Interviewer: The starting design is a 66-residue minibinder against a DUF4440 domain-containing protein.

Target sequence: MNNINPYFNELDEIHVEIEALFNGSADEGALQRIMARFAPQFTLVMTSGIALDHAGVREIFSKLHGARPGSQITIRDKEIVAEYPSAAVVKYREYQRDGAGNANVRRSTAVMDLDAHGKVTWRHLQETFCSE

Starting binder: DALERFLEKFSDKELIYLYNLAERALKRNRDAMKASGGKGSPAAQALDRFLQKVEGTILYILAKRP

A model of the two together, with the target as the first chain:
């Protein structure tokens, strides 16, 4: 049974676009489309504990365009931690791998907003590396 | 810190190359830890943390460069 959850759909959709960006199959507009999904005030705490803002995330995606040939991203175990009328806190696992044998797993918690048109926007993301 | 100062000397292309090498080393180390029962030696665990720090530092440098 497919369940249409706008937050869960966004988790899948953005990672399809990021995967294409990383492996070099994305078109010219992909970076701009990806960045439009983030709020201007978006912040990310990386697995190292270092924080980035919207501009820093844009630079990372721009510089990693095509840098991971064969890249695959799989999203699993999506859960709502807390849900409000126009926002949610979600958690999930992100499996990244490429054709060269690189792989990692992250547990992530995201704060997401939902507008009246059903568009989800990322407000904050925190990631932690994990073994499984 | 010393790691950041060292890595700052590399170009973006070199940093991306080093990032991918660190990813490969991390996977090899984690596969070895899994093969030995999932926890690995203290040395393997220390290597895991160091490689994660290398990766994060590289991404941070890339993020702040124009």
């Amino acid at each position: 049974m497919n369940n249409i959850n706008p937050y869960f759909n966004e988790l899948d959709e953005i990672h399809v676009e990021i995967e294409a960006l990383f492996n070099g199959s994305a078109d010219e507009g992909a970076l701009q489309r990806i960045m439009a999904r983030f709020a201007p005030q978006f912040t990310l705490v990386m697995t190292s504990g270092i924080a980035l803002d919207h501009a820093g995330v844009r630079e990372i995606f721009s510089k990693l365009h095509g840098a991971r040939p064969g890249s695959q991203i799989t999203i699993r175990d999506k859960e709502i931690v807390a849900e409000y009328p126009s926002a949610a806190v979600v958690k999930y696992r992100e499996y990244q791998r490429d054709g060269a044998g690189n792989a990692n797993v992250r547990r992530s918690t995201a704060v997401m907003d939902l507008d009246a048109h059903g568009k989800v926007t990322w407000r904050h993301l925190q990631e932690t590396f994990c073994s499984e | 810190d010393a790691l950041e100062r060292f890595l700052e000397k590399f170009s973006d292309k070199e940093l991306i190359y080093l990032y991918n090498l660190a990813e490969r080393a991390l996977k090899r180390n984690r596969d070895a830890m899994k093969a030995s029962g999932g926890k690995g030696s203290p040395a393997a665990q220390a290597l895991d943390r160091f490689l994660q720090k290398v990766e994060g530092t590289i991404l941070y440098i890339l993020a702040k460069r124009p």

How does it sit?

Designer: Binder helix 2 runs past the target's Lys63, Arg68 and Asn102, while helix 3 lies against the target's Met46, Ile50, Ile60 and Phe129. These structures, and the binding outcomes judged from their interfaces, are computed rather than measured. Each step edits the baseline, meaning the best design so far, and only an improvement is carried forward.

Interviewer: Binder Asp31 has no lasting contact with the target. I need something at least as good as the baseline. Does D31E clear that bar?

Designer: Yes, it is predicted to match it. Glutamate finds no steady partner either, so Asp31 stays.

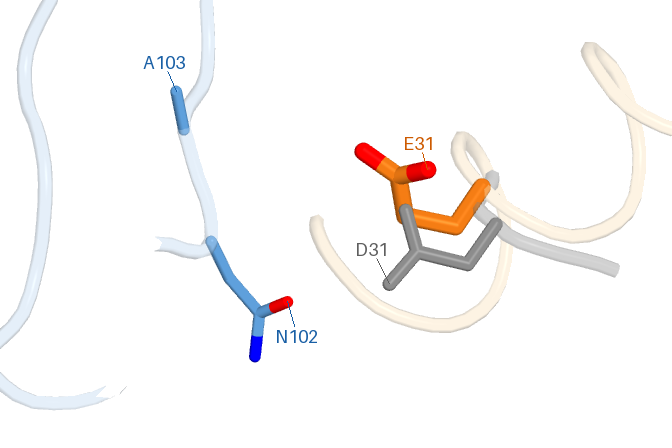
D31E near target Asn102 and Ala103, with the old side chain gray, the new one orange and target residues blue. Dashes in these pictures mark polar contacts in a single prediction; only those that persist from model to model count as bonds in the text.

Interviewer: Binder Leu62 rests against target Lys63 and forms a backbone hydrogen bond with it. How does L62E change predicted affinity?

Designer: Predicted affinity falls. No reliable pose emerges, but a charged group may be a poor replacement for leucine against the hydrocarbon stem of lysine.

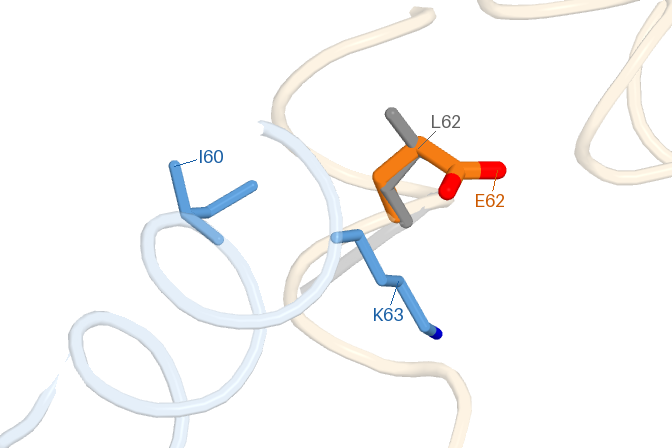
L62E laid onto the earlier design's pose, with target Ile60 and Lys63.

Interviewer: Binder Asp12 touches the same lysine and makes a salt bridge with it. What is the expected outcome of D12N?

Designer: Likely comparable to the baseline. Neutral asparagine keeps the contact without the bridge, suggesting that the charge pair adds little.

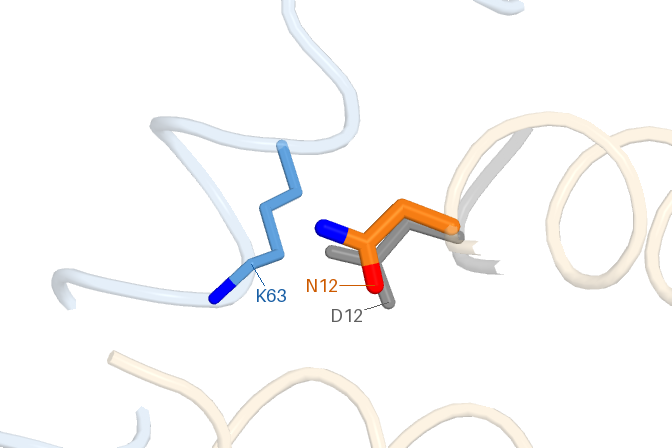
D12N beside target Lys63.

Interviewer: Binder Leu59, in helix 3, nestles against target Met46 and Ile60. Does L59Y at least equal the baseline?

Designer: No, it is predicted to fall far short. The variant cannot be placed with confidence; tyrosine may be too bulky for this hydrophobic patch.

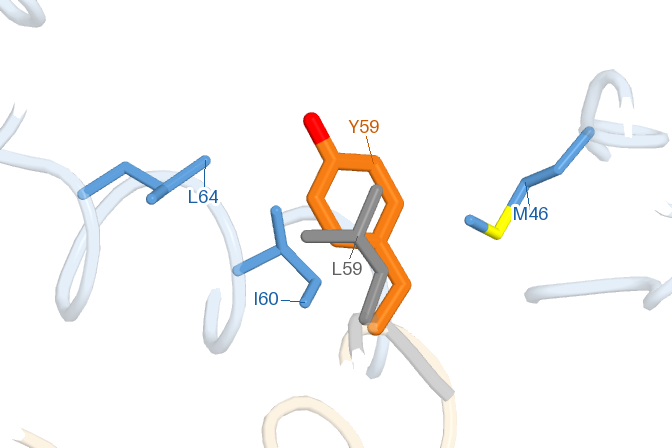
L59Y among target Met46, Ile60 and Leu64.

Interviewer: Binder Arg30, in helix 2, only grazes target Asn104, Phe129 and Cys130. What does R30F do to predicted affinity?

Designer: It rises sharply, and R30F joins the baseline. Phe30 lies against target Phe129, where an aromatic ring probably buries nonpolar surface better than flexible, charged arginine. Binder Tyr19 also gains contact with target Leu64, and binder Glu55 a salt bridge with target Arg106.

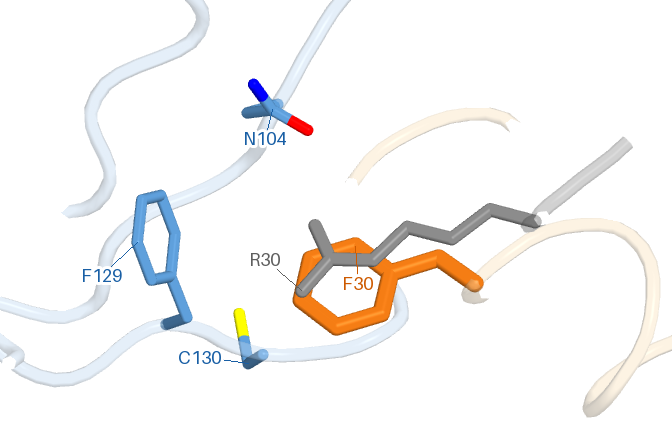
R30F with target Asn104, Phe129 and Cys130.

Interviewer: Back to binder Leu62, against target Lys63. What is expected from L62T?

Designer: Binding is likely to be severely impaired. There is no trustworthy pose to inspect, though smaller, more polar threonine plausibly lacks the hydrophobic surface that leucine supplies.

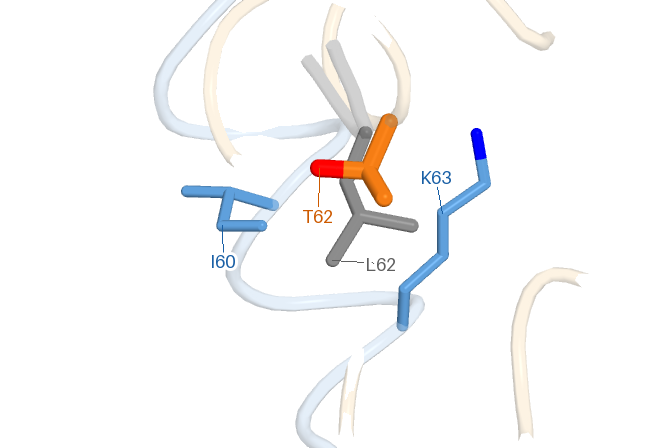
L62T near target Ile60 and Lys63.

Interviewer: Binder Asp12 still pairs with target Lys63. Does D12S meet the baseline?

Designer: Yes, the prediction puts them level. Serine only brushes the lysine, while binder Ile16 picks up contact with it. Again the salt bridge looks dispensable.

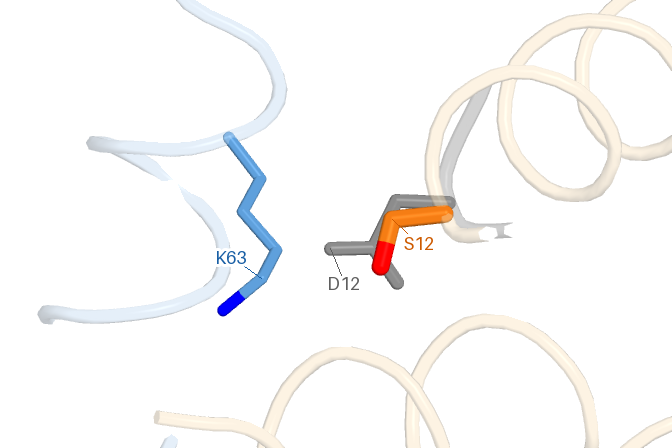
D12S beside target Lys63.

Interviewer: Binder Arg65, in a loop, has a backbone hydrogen bond to target Lys63. Describe the change in predicted affinity with R65Q.

Designer: It falls. Glutamine keeps that same bond, so the contacts don't explain the loss.

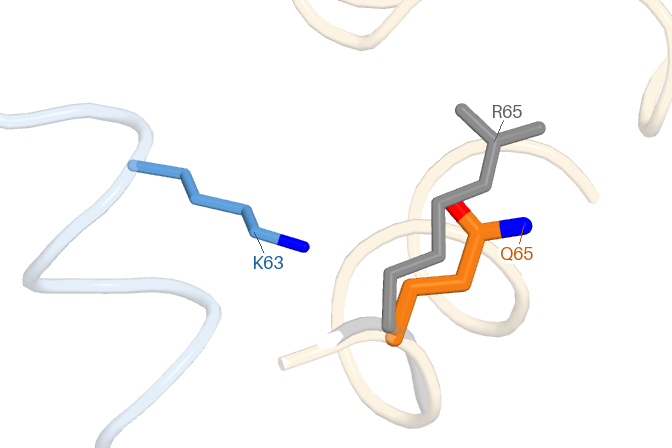
R65Q beside target Lys63.

Interviewer: L59A shortens the binder leucine that meets target Met46 and Ile60. How is it expected to compare?

Designer: Likely far weaker than the baseline. Alanine still reaches Met46 but loses Ile60, probably leaving the patch underfilled. A contact gained between binder Ile16 and target Lys63 doesn't make up for it.

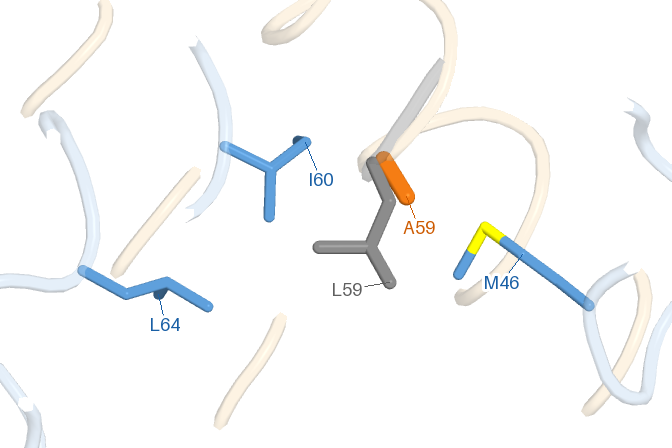
L59A among target Met46, Ile60 and Leu64.

Interviewer: Binder Tyr19 leans on target Leu64 and Arg68. Is Y19L at least as good as the baseline?

Designer: Yes, it is predicted to be about equal. Leucine only skims those residues, and binder Glu23 loses a hydrogen bond to target Asn104. The tyrosine ring seems inessential, but with no gain it stays.

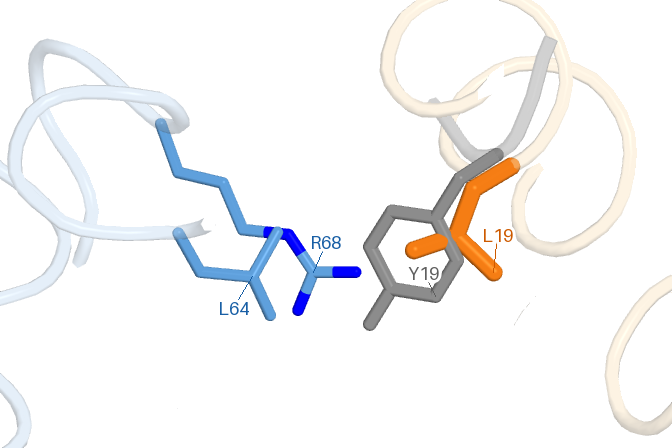
Y19L with target Leu64 and Arg68.

Interviewer: Now L62E on the baseline carrying Phe30, again replacing the leucine against target Lys63. Where does predicted affinity go?

Designer: Steeply down, with no dependable pose. A nearby lysine might seem to invite glutamate, but both glutamate variants and the threonine suggest that nonpolar contact matters more here.

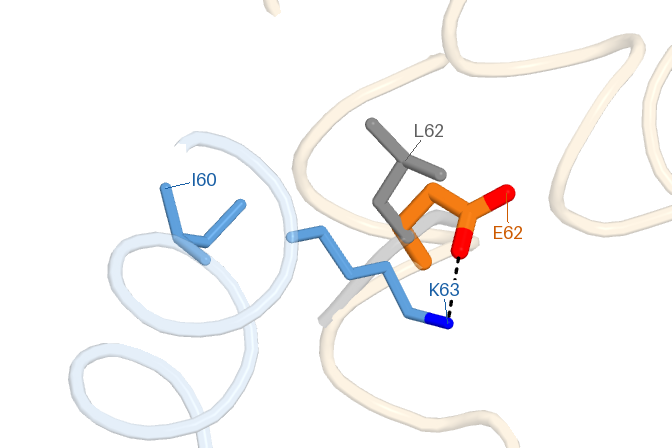
L62E near target Ile60 and Lys63.

Interviewer: Binder Gln52, in helix 3, sits against target Phe129. What outcome is expected for Q52E?

Designer: Likely impaired relative to the baseline. Glutamate has nearly the same shape and keeps the contact, so the cost may come from placing a negative charge beside an aromatic ring.

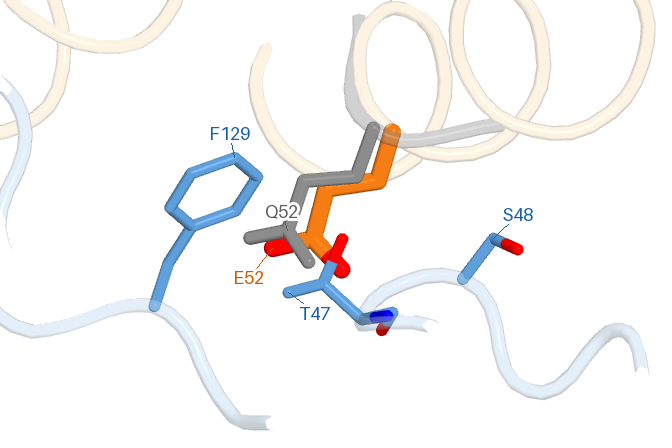
Q52E with target Thr47, Ser48 and Phe129.

Interviewer: Binder Leu26 meets target Phe129 from helix 2. Does L26E clear the bar?

Designer: No, it is predicted to miss by a wide margin. Glutamate holds no steady contact, probably because its charge suits water better than the ring. Binder Tyr19 loses its contact with target Leu64, binder Glu23 a hydrogen bond to target Asn104, and binder Glu55 its bridge to target Arg106, although binder Ile16 and Lys27 gain contacts.

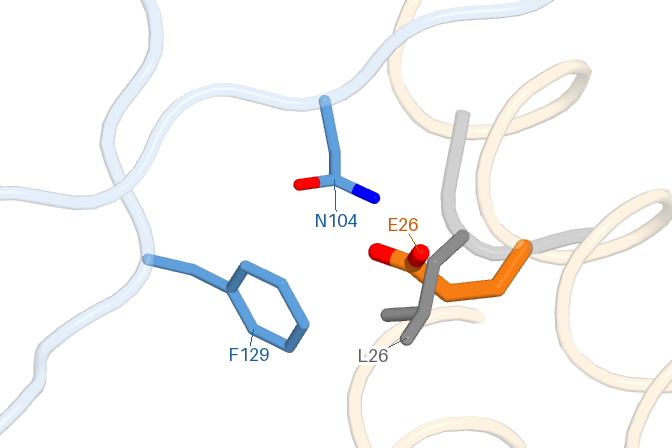
L26E with target Asn104 and Phe129.

Interviewer: Binder Glu23 forms salt bridges with target Arg68 and Arg106, and hydrogen bonds with target Asn104. How does predicted affinity respond to E23T?

Designer: It drops. Threonine makes only a glancing contact with Arg68, though binder Ile16 gains one with target Lys63. Losing the negative charge beside this positive patch is the likely cause.

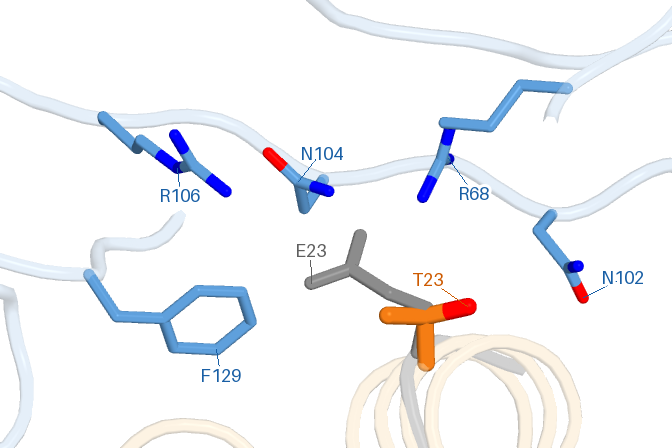
E23T with target Arg68, Asn102, Asn104, Arg106 and Phe129.

Interviewer: E23D shortens that same glutamate, which links to both target arginines and Asn104. What is the expected result?

Designer: Likely improved binding, so E23D enters the baseline. Aspartate keeps only the bridge to target Arg68, and binder Glu55 loses its bridge to target Arg106. Binder Ile16 now meets target Lys63, and binder Lys27 reaches target Gln96, though it also nears the like charge of Arg68. Perhaps the shorter acid preserves the useful pairing while letting the helix settle better.

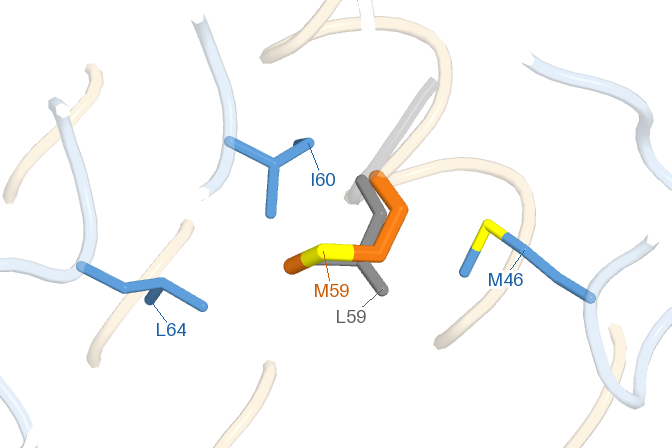
L59M among target Met46, Ile60 and Leu64.

Interviewer: That aspartate edit comes out of turn. Between E23T and E23D, with Glu23 still in the baseline, comes L59M, replacing the binder leucine against target Met46 and Ile60. Does it match that baseline?

Designer: No, it is predicted to fall short. Methionine touches both residues, but binder Tyr19 loses target Leu64 and binder Glu55 loses target Arg106. Leucine's branched shape probably fits better. Leu59 therefore stays, and E23D follows on that unchanged baseline, giving the design with Phe30 and Asp23.

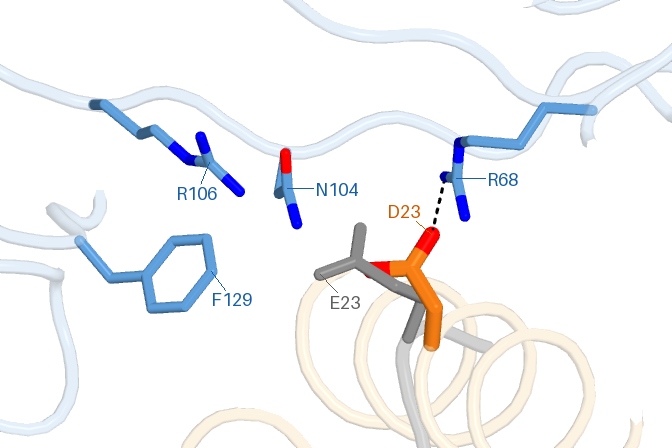
E23D with target Arg68, Asn104, Arg106 and Phe129.

Interviewer: Binder Asn20 hydrogen bonds to target Arg68 and the backbone of target Ala67. What does N20S do to predicted affinity?

Designer: It falls. Serine has no stable contact and is probably too short to make those bonds. Binder Tyr19 also loses target Leu64, and binder Lys27 leaves target Gln96 and Arg68, while binder Arg24 gains contact with target Asn102.

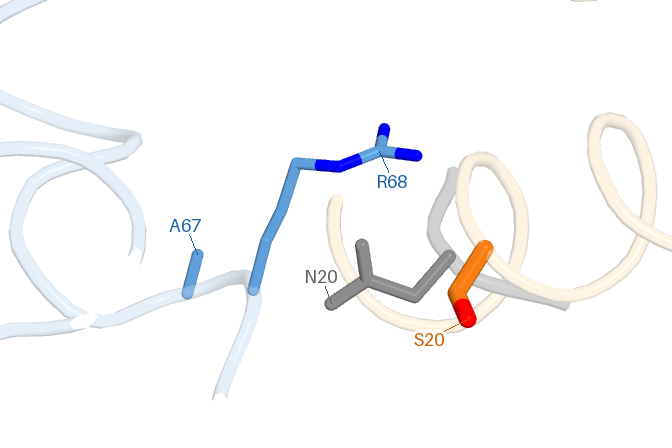
N20S with target Ala67 and Arg68.

Interviewer: Binder Asp31 now lightly brushes target Asn102 and Ala103. What is expected from D31E on this baseline?

Designer: Likely improved binding, and the edit is kept. The longer glutamate hydrogen bonds to the backbone of target Ala103, although binder Phe30 loses contact with target Cys130. The same edit is neutral on the starting design, so the intervening edits may have brought this position within reach.

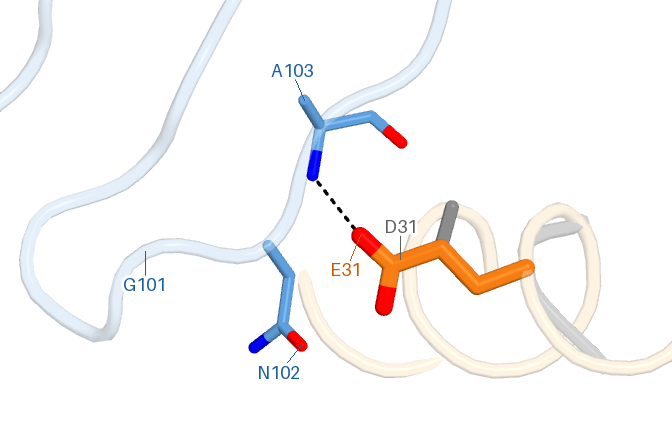
D31E with target Gly101, Asn102 and Ala103.

Interviewer: Binder Arg24 makes only faint contact with target Asp98 and Asn102. Does R24H reach the baseline?

Designer: Yes, it is predicted to match it. Histidine forms a hydrogen bond with target Asp98, but that may merely replace bonds to water. Arg24 stays.

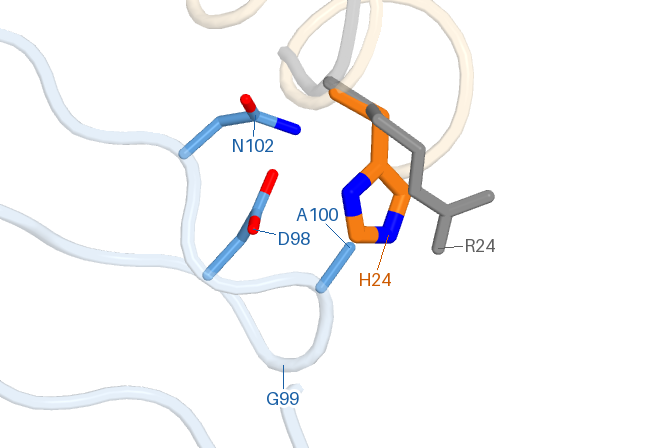
R24H with target Asp98, Gly99, Ala100 and Asn102.

Interviewer: Which design comes out best overall?

Designer: The one carrying R30F, E23D and D31E. It is predicted to bind far better than the start, with a confidently modelled interface.

Final binder: DALERFLEKFSDKELIYLYNLADRALKRNFEAMKASGGKGSPAAQALDRFLQKVEGTILYILAKRP

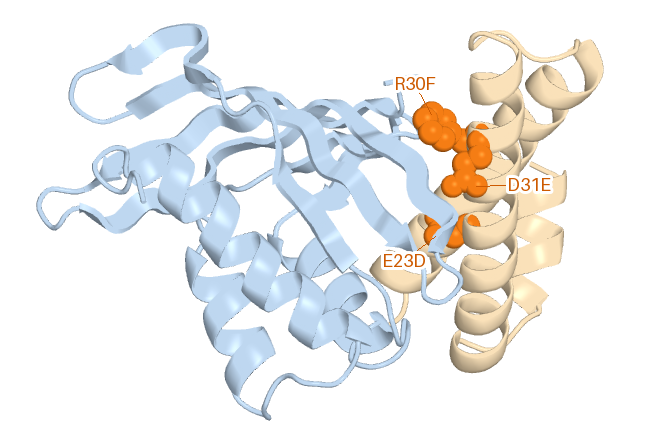
The final complex, with the target pale blue, the binder pale orange and side chains that differ from the start as orange spheres.

Interviewer: So what does this target want from a binder?

Designer: The predictions favor well-fitted hydrophobic side chains: binder Leu59 against target Met46 and Ile60, binder Leu62 along target Lys63, and binder Leu26 on target Phe129. They also favor phenylalanine at binder position 30, which first meets target Phe129 and in the final design lies against target Asn104 and Val105.

Around these, polar side chains seem to need a suitable reach: binder Asn20 to target Ala67 and Arg68, the short acid Asp23 to that same arginine, and, with the other edits present, the longer Glu31 to the backbone of target Ala103. Binder positions 12, 19 and 24 tolerate the replacements tried.

On the binder, the predictions argue against glutamate at 26, 52 or 62, threonine at 23 or 62, serine at 20, and a larger, smaller or unbranched substitute for Leu59. They also favor keeping Arg65, for reasons its contacts don't reveal.